User: The target is a phage tail assembly protein from Alteromonadales, possibly a single domain of it: MTEIIKLTFPVTVDGHEYAELNMRRPKVRDRLMVDKADISESESEIRYFSHLCEVSPDIIEELDWSDFVKLREALQAFLVSRPSV

The starting antibody Fv, numbered sequentially along its heavy (H:) and light (L:) chains, is: VH: DVQLQESGPSLVKPSQTLSLTCSVTGDSITRYWWSWIRKFPGNRLEYMGYVNNKGNTYYNPSLKSRISITRDTSKNQYYLDLNSVTTEDTATYYCANRHDDYWGQGTLVTVSA VL: DIVLTQSPATLSVTPGNSVSLSCRASQSILSLLHWYQQKSHESPRLLIKFASQLESGIPSRFSGSGSGTDFTLSINSVETEDFGMYFCQQGDTSLFTFGGGTKLEIK

Modelled complex:
């Protein structure tokens, strides 16, 4: 299951324009894989979204802040979601 | 398709500046992030840095005081300048886009007296 | 810097047999691991991105697996055109780093 996040401010990185991102539903193991000893919480969050959206961190770092907030909101929606059936 | 070709001197003397050009065809360089990568004798690859589509640069910290990557959008070219070279800078130099799906053929640069 | 350790350094194989090449990262790089092939006198060619995504035009006998720190490139039924160097590369940090390579050669 994925959530489509439409970007108000599309980003172009390395010849590809991203007008949307697709975030897959996270599992506990996704959090375990993101942690690094020597990085900030903000850097960890960028890696987390990079992992869940399957894009280079370069794309996440180039997002407008308002679109980055949409990623946070999509993640929160997964935490309260219920199975459709 | 995007094609890349390196050009520049094959021999540079120690303490001089190594200057290379990457000529890009098939698309505008303003759509991509551009890298320089080198391969040392013994097959070790080293990422040297990039310039992004807005002209901002990132450099390998081991090279930061010596390296400059620039571009000329009107010529559809980007450049490597590496200052104060030593024999340890002898390598094959490649231009490539940031995510490395387009590579030049590589140019061997030898640094010797 | 993230260190990538490839093993073995050299792998001898008879065409038709299958092989696996290992790449181990010094810290988690999620799935941000890419595989390149470089034949003599050629530039590197991207085979697999994001650990397991086969690039367009690459034969299906190539596959990749792994995440975190341990990654594998598999070549099913090696062909004579597959001999050469194989490099892994991590894309998790601004400074990309490469493994030392595995040379795949005819036995």
């Amino acid at each position: 299951m994925t959530e489509i996040i439409k970007l108000t401010f599309p980003v172009t990185v390395d010849g590809h324009e991203y007008a949307e991102l697709n975030m897959r539903r996270p599992k506990v193991r996704d959090r375990l894989m993101v942690d690094k000893a020597d990085i900030s919480e903000s850097e960890s969050e960028i890696r987390y979204f990079s992992h869940l959206c399957e894009v280079s961190p370069d794309i996440i770092e180039e997002l407008d802040w308002s679109d980055f907030v949409k990623l946070r909101e999509a993640l929160q929606a997964f935490l309260v979601s219920r199975p459709s059936v | 398709d995007v094609q890349l070709q390196e050009s520049g001197p094959s021999l540079v003397k120690p303490s001089q500046t190594l200057s290379l050009t990457c000529s890009v065809t098939g698309d505008s360089i303003t759509r991509y992030w551009w890298s320089w990568i080198r391969k040392f004798p013994g097959n070790r690859l080293e990422y040297m840095g990039y310039v992004n589509n807005k002209g901002n640069t990132y450099y390998n910290p081991s090279l930061k005081s010596r390296i400059s990557i620039t571009r000329d959008t009107s010529k559809n070219q980007y450049y490597l300048d590496l200052n104060s070279v030593t024999t340890e800078d002898t390598a094959t130099y490649y231009c490539a886009n940031r995510h490395d799906d387009y590579w030049g053929q590589g140019t061997l640069v030898t640094v010797s007296a | 810097d993230i260190v990538l350790t490839q093993s073995p350094a050299t792998l001898s194989v008879t065409p038709g047999n299958s092989v696996s090449l290992s790449c181990r990262a010094s810290q988690s790089i999620l799935s941000l691991l890419h595989w390149y092939q470089q034949k003599s006198h050629e530039s590197p060619r991207l085979l697999i991105k994001f650990a397991s995504q086969l690039e367009s035009g690459i034969p299906s006998r190539f596959s990749g697996s792994g995440s975190g720190t341990d990654f594998t490139l598999s070549i099913n039924s090696v062909e004579t055109e597959d001999f050469g160097m194989y490099f892994c590369q991590q894309g998790d940090t601004s400074l990309f780093t490469f493994g030392g390579g595995t040379k795949l050669e005819i036995k």

Model: All structures and binding effects here come from computation, not measurement.

User: The first candidate combines L:S31L and L:D92V. In CDR-L1, L:S31 grazes the target's H51; in CDR-L3, L:D92 packs and forms a salt bridge with the target's R47. Does this give the target a stronger partner?

Model: Yes, a stronger one is predicted, and both mutations are kept. L:L31 packs against H51, while L:V92 stays against R47 without the salt bridge. Added nonpolar contact may outweigh the lost charge pair, though neither mutation can be credited alone.

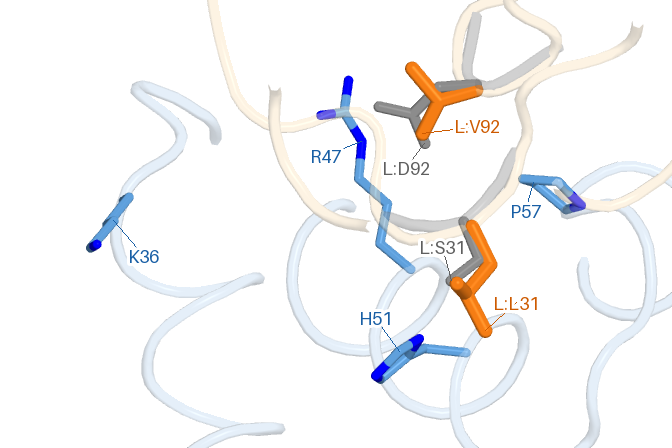
L:S31L and L:D92V near R47 and H51, with old side chains gray, new ones orange and target residues blue. Here and below, any dashes link polar atoms that lie close in one sampled model; only those that persist from model to model count as bonds in the text.

User: Is binding worse or better with H:Y32N and L:L30Y? H:Y32, in CDR-H1, rests on D14 and G15, and L:L30 on M33, V34, R47 and H51.

Model: Better, as modelled, so both carry forward. H:N32 still packs on D14 and hydrogen-bonds to the G15 backbone. L:Y30 keeps leucine's contacts and adds Y48, so its ring may fill this helical patch more fully.

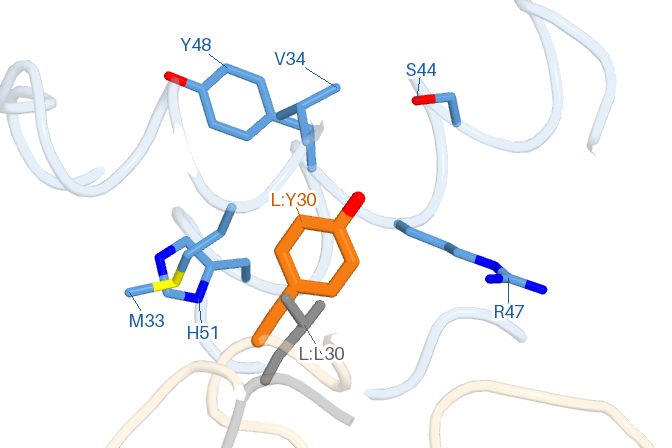
L:L30Y among M33, V34, R47, Y48 and H51.

User: Do L:Y30V and L:L31K hurt binding? L:Y30 covers that patch, and L:L31 lies against H51 and E54.

Model: Yes, predicted binding falls far below the best design so far. Valine no longer reaches R47 or Y48, and lysine packs only on H51. The reduced coverage is a likely cause.

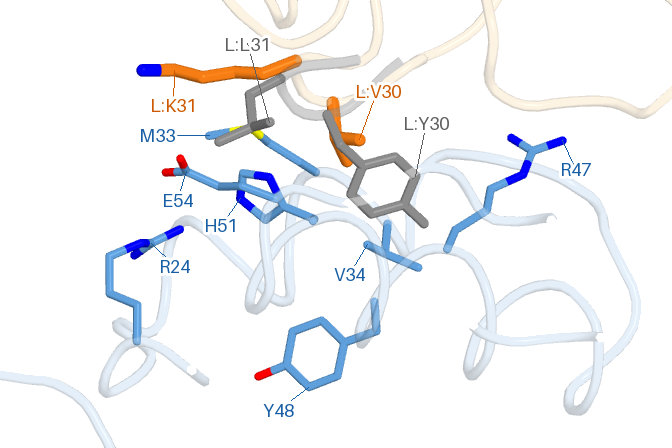
L:Y30V and L:L31K near R47, Y48, H51 and E54.

User: Would L:Y30W with L:F50Y make a stronger partner? L:Y30 spans M33 to H51, and L:F50, in CDR-L2, sits on E54 and V55.

Model: No, a much weaker one is expected. Tryptophan gains A37 and I39 but loses Y48, while L:Y50 adds a hydrogen bond to the S56 backbone. The larger ring may fit poorly, but the contacts do not settle which mutation is costly.

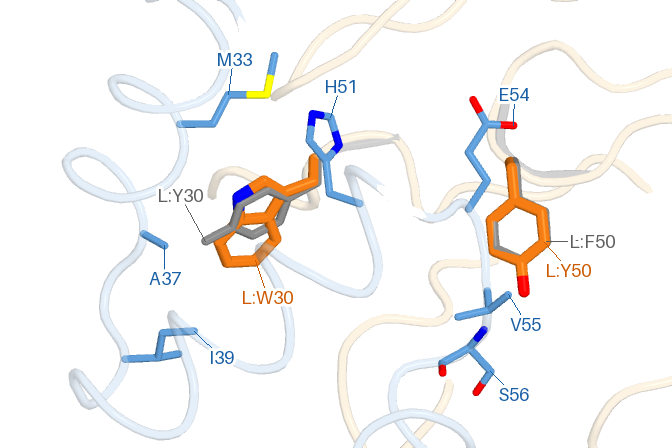
L:Y30W and L:F50Y near M33, A37, I39, V55 and S56.

User: Is binding worse or better with L:L31W and L:L32I? The leucines touch H51 and E54, and P57, respectively.

Model: Far worse, by prediction. No reliable bound arrangement emerges, so the new contacts are unknown. Tryptophan's bulk or isoleucine's branching near the backbone might disrupt the loop's fit.

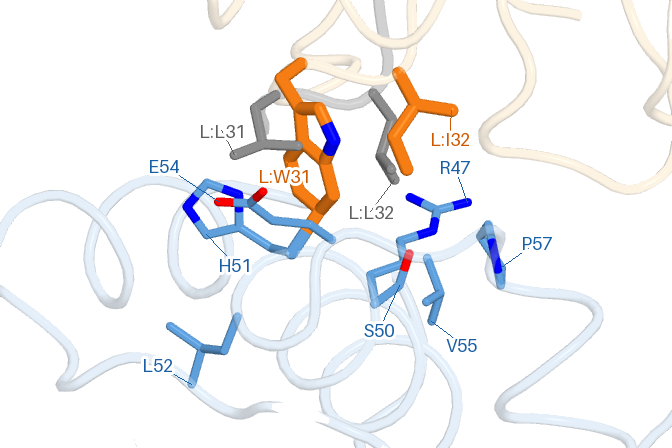
L:L31W and L:L32I near H51, E54 and P57.

User: Do H:R98K and L:F50L hurt binding? H:R98, in CDR-H3, forms a salt bridge with D58, and L:F50 covers E54 and V55.

Model: Yes, severely in the model, and the antibody cannot be placed with confidence. Lysine keeps the charge but lacks arginine's broad hydrogen-bonding head, and leucine lacks a flat ring; either could matter.

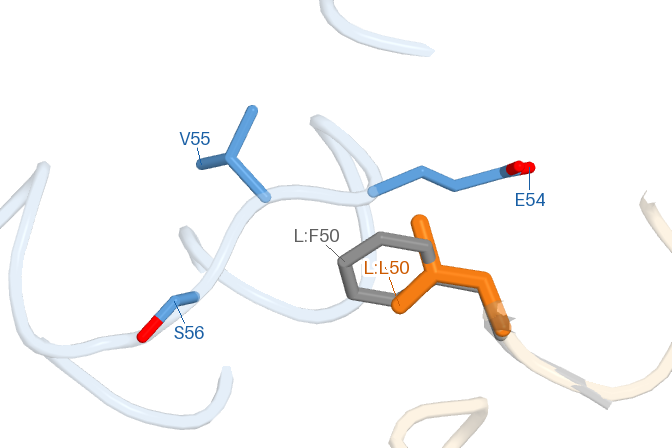
L:F50L near E54, V55 and S56, with the variant overlaid on the earlier design's pose.

User: Do H:N32W and L:S94K give a stronger partner? H:N32 contacts D14 and the G15 backbone, while L:S94, in CDR-L3, has no stable contact.

Model: Yes, a stronger one is computed, and this becomes the best design so far. Tryptophan lies over D14 and G15, and lysine forms a salt bridge with E61. Both plausibly help: glycine leaves room for a ring, and the acidic helix suits a positive charge.

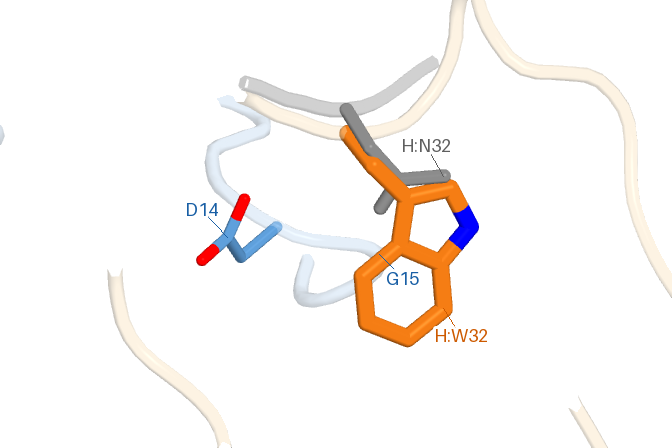
H:N32W beside D14 and G15.

User: Is binding worse or better with H:N53T and L:Y30R? H:N53, in CDR-H2, only brushes T12. L:Y30 fills its patch and here hydrogen-bonds to the D35 backbone.

Model: Worse, in the prediction. Threonine still just brushes T12. Arginine gains a salt bridge with D35 and hydrogen bonds to the D30 and M33 backbones, but loses V34. Polar bonds may not make up for the ring's packing.

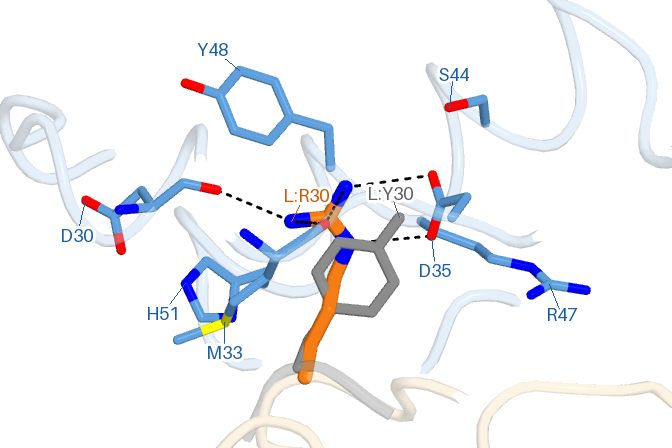
L:Y30R near D30, M33, D35, R47 and Y48.

User: Does L:L31R alone hurt binding? The leucine packs against H51 and E54, and its backbone hydrogen-bonds to H51.

Model: Yes, the predicted loss is large. Arginine stays on H51 and forms a salt bridge with E54, but that backbone bond disappears, as does one from H:R98 to D14. The site seems to value leucine's compact nonpolar shape over a matching charge.

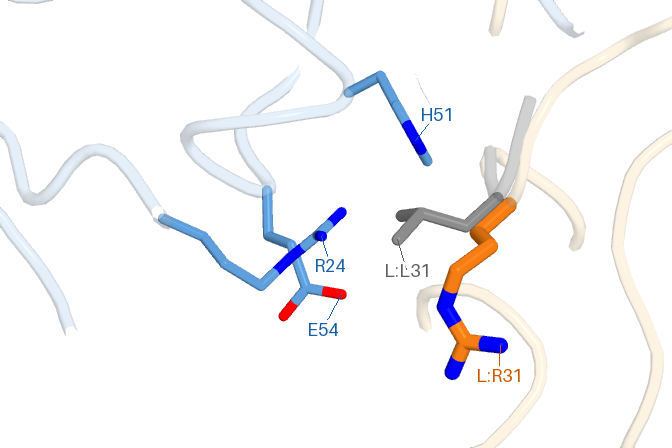
L:L31R near R24, H51 and E54.

User: Would H:R31I make a stronger partner? H:R31 hydrogen-bonds to the G15 backbone through both its own backbone and its side chain.

Model: No, an equivalent one is predicted, so arginine stays. Isoleucine keeps the backbone-to-backbone bond, which suggests the side chain's bond adds little.

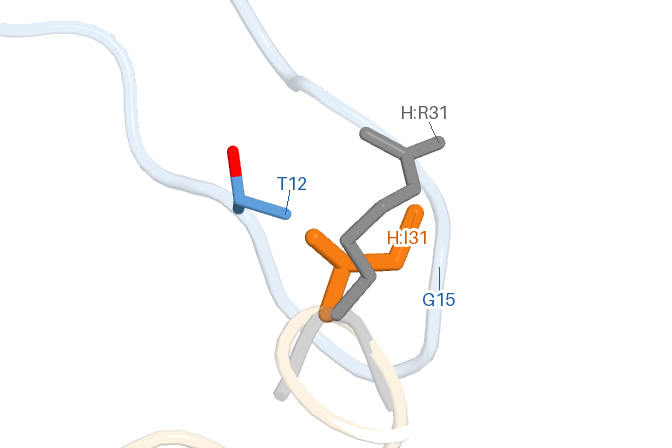
H:R31I near T12 and G15.

User: Is binding worse or better with H:D100L? This CDR-H3 aspartate makes only glancing contact with D14.

Model: Better, as computed, and it is carried forward. The leucine has no lasting target contact, so the contacts do not explain the gain. Removing a negative charge near an acidic surface may help, although H:D101 now sits close to D14.

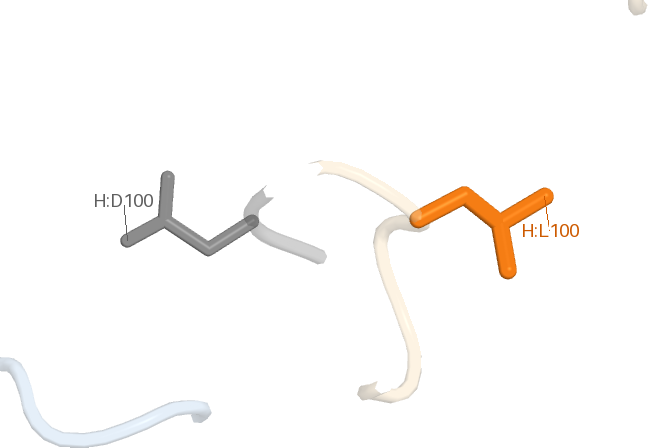
H:D100L, with the old binder overlaid on the new pose and no target residue near enough to draw.

User: Do H:R31E and H:R98N hurt binding? H:R31 bonds to G15, while H:R98 pairs with D58 and bonds to D14 through its backbone.

Model: Yes, a large drop is expected. H:E31 keeps the backbone bond to G15, but H:N98 offers D58 only a hydrogen bond and loses D14. The missing salt bridge is a likely cause, and replacing positive charge with negative may add to it.

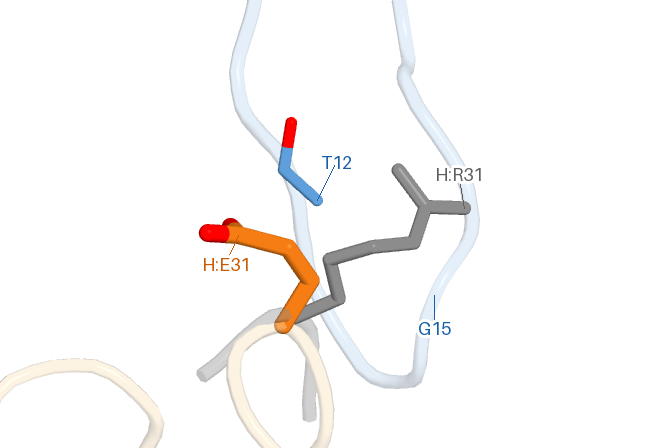
H:R31E near T12 and G15.

User: Do H:N97L and L:Y30F give a stronger partner? H:N97, in CDR-H3, packs and hydrogen-bonds with D14, and L:Y30 reaches across to Y48.

Model: No, a far weaker one in the model. Leucine cannot supply that hydrogen bond, and the bonds from H:R31 to G15 and H:W33 to D14 also vanish. Phenylalanine loses Y48. A disturbed polar network around D14 is plausible, but the missing hydroxyl may count too.

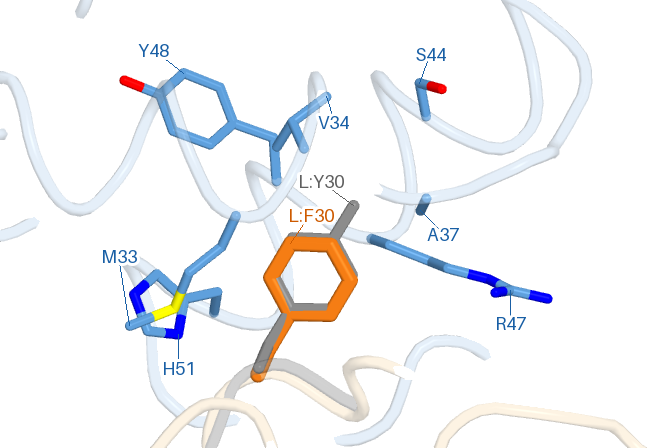
L:Y30F among M33, V34, R47, Y48 and H51.

User: Is binding worse or better with L:Y30L and L:L31F? Between them, the current residues cover M33, V34, R47, Y48, H51 and E54.

Model: Worse, by prediction. L:L30 keeps only M33 and V34, L:F31 only H51, and L:F50 comes away from E54 and V55. Moving the ring along the loop apparently loosens the light chain's fit.

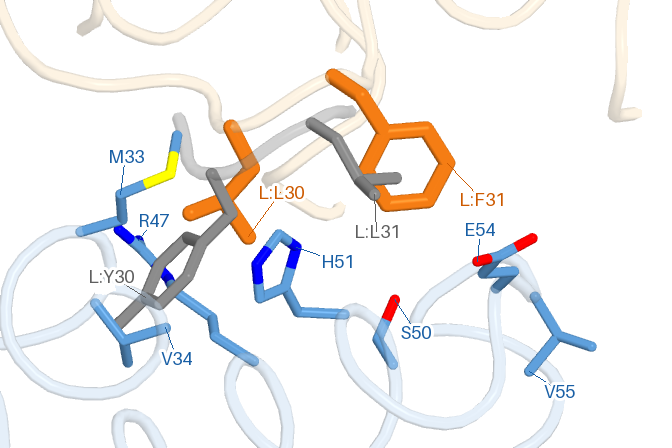
L:Y30L and L:L31F near M33, V34, H51 and E54.

User: Does H:R98T alone hurt binding? The arginine has its salt bridge with D58 and its backbone bond to D14.

Model: Yes, modelled binding is far weaker. Threonine keeps the backbone bond but loses D58, and neighboring H:H99 loses side-chain hydrogen bonds to D14 and S56. Together with the lysine and asparagine candidates, this suggests that arginine's reach and shape matter along with its charge.

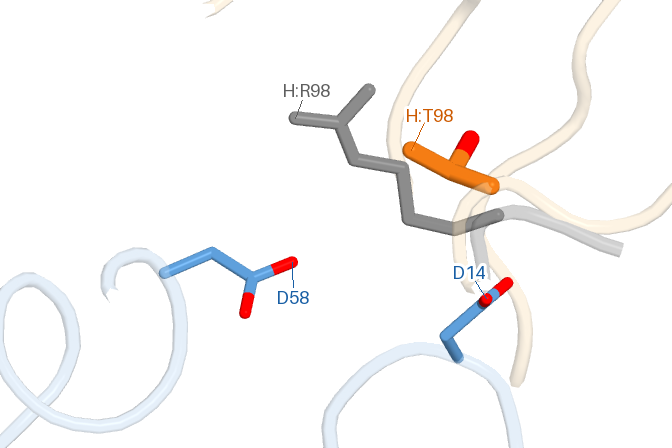
H:R98T near D14 and D58.

User: Would H:R31K with L:T93Q make a stronger partner? H:R31 bonds to G15, and L:T93, in CDR-L3, skims R47.

Model: No, predicted binding is about the same, so neither is kept. Lysine retains the backbone bond to G15, and glutamine still only skims R47. Both side chains seem peripheral.

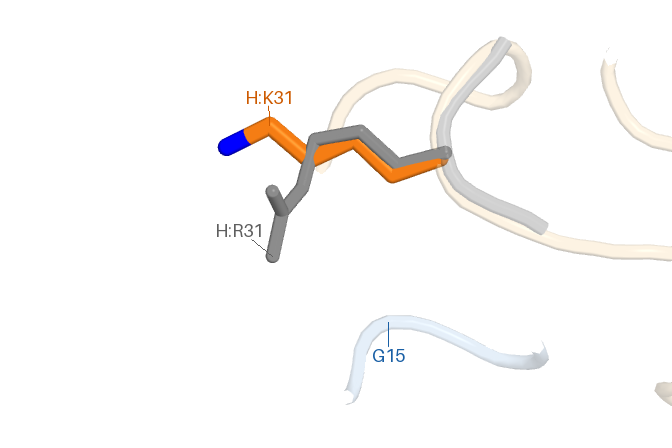
H:R31K beside G15.

User: Which design is best overall?

Model: The one carrying H:Y32W, H:D100L, L:L30Y, L:S31L, L:D92V and L:S94K. It is predicted to bind far better than the start, with a confidently modelled interface: VH: DVQLQESGPSLVKPSQTLSLTCSVTGDSITRWWWSWIRKFPGNRLEYMGYVNNKGNTYYNPSLKSRISITRDTSKNQYYLDLNSVTTEDTATYYCANRHLDYWGQGTLVTVSA VL: DIVLTQSPATLSVTPGNSVSLSCRASQSIYLLLHWYQQKSHESPRLLIKFASQLESGIPSRFSGSGSGTDFTLSINSVETEDFGMYFCQQGVTKLFTFGGGTKLEIK

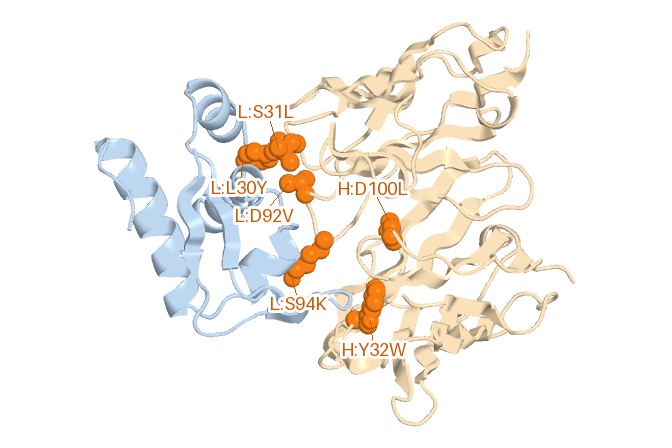
The final complex, with the target pale blue, the binder pale orange and side chains that differ from the start as orange spheres.

User: What does this target want from a binder?

Model: On its acidic side, the predictions favor arginine at H:98 for D58, with H:N97 and H:H99 hydrogen-bonding to D14. Tryptophans at H:32 and H:33 cover V13 to G15, the latter also reaching D58 and E62, and lysine at L:94 meets E61. Leucine is preferred over aspartate at H:100, while H:31 appears to contribute mainly its backbone.

On the neighboring surface, they favor close packing: tyrosine at L:30 across M33, V34, R47, Y48 and H51, leucine at L:31 on H51 and E54, leucine at L:32 on P57, phenylalanine at L:50 on V55, and valine at L:92 on R47. Many of these preferences rest on paired mutations, so their individual weights are uncertain.

The clearest things to avoid are replacing H:R98 and putting a long positive side chain at L:31, even for a salt bridge. Candidates that replace L:Y30, put an aromatic ring at L:31 or remove H:N97's hydrogen bond are also predicted to bind more weakly.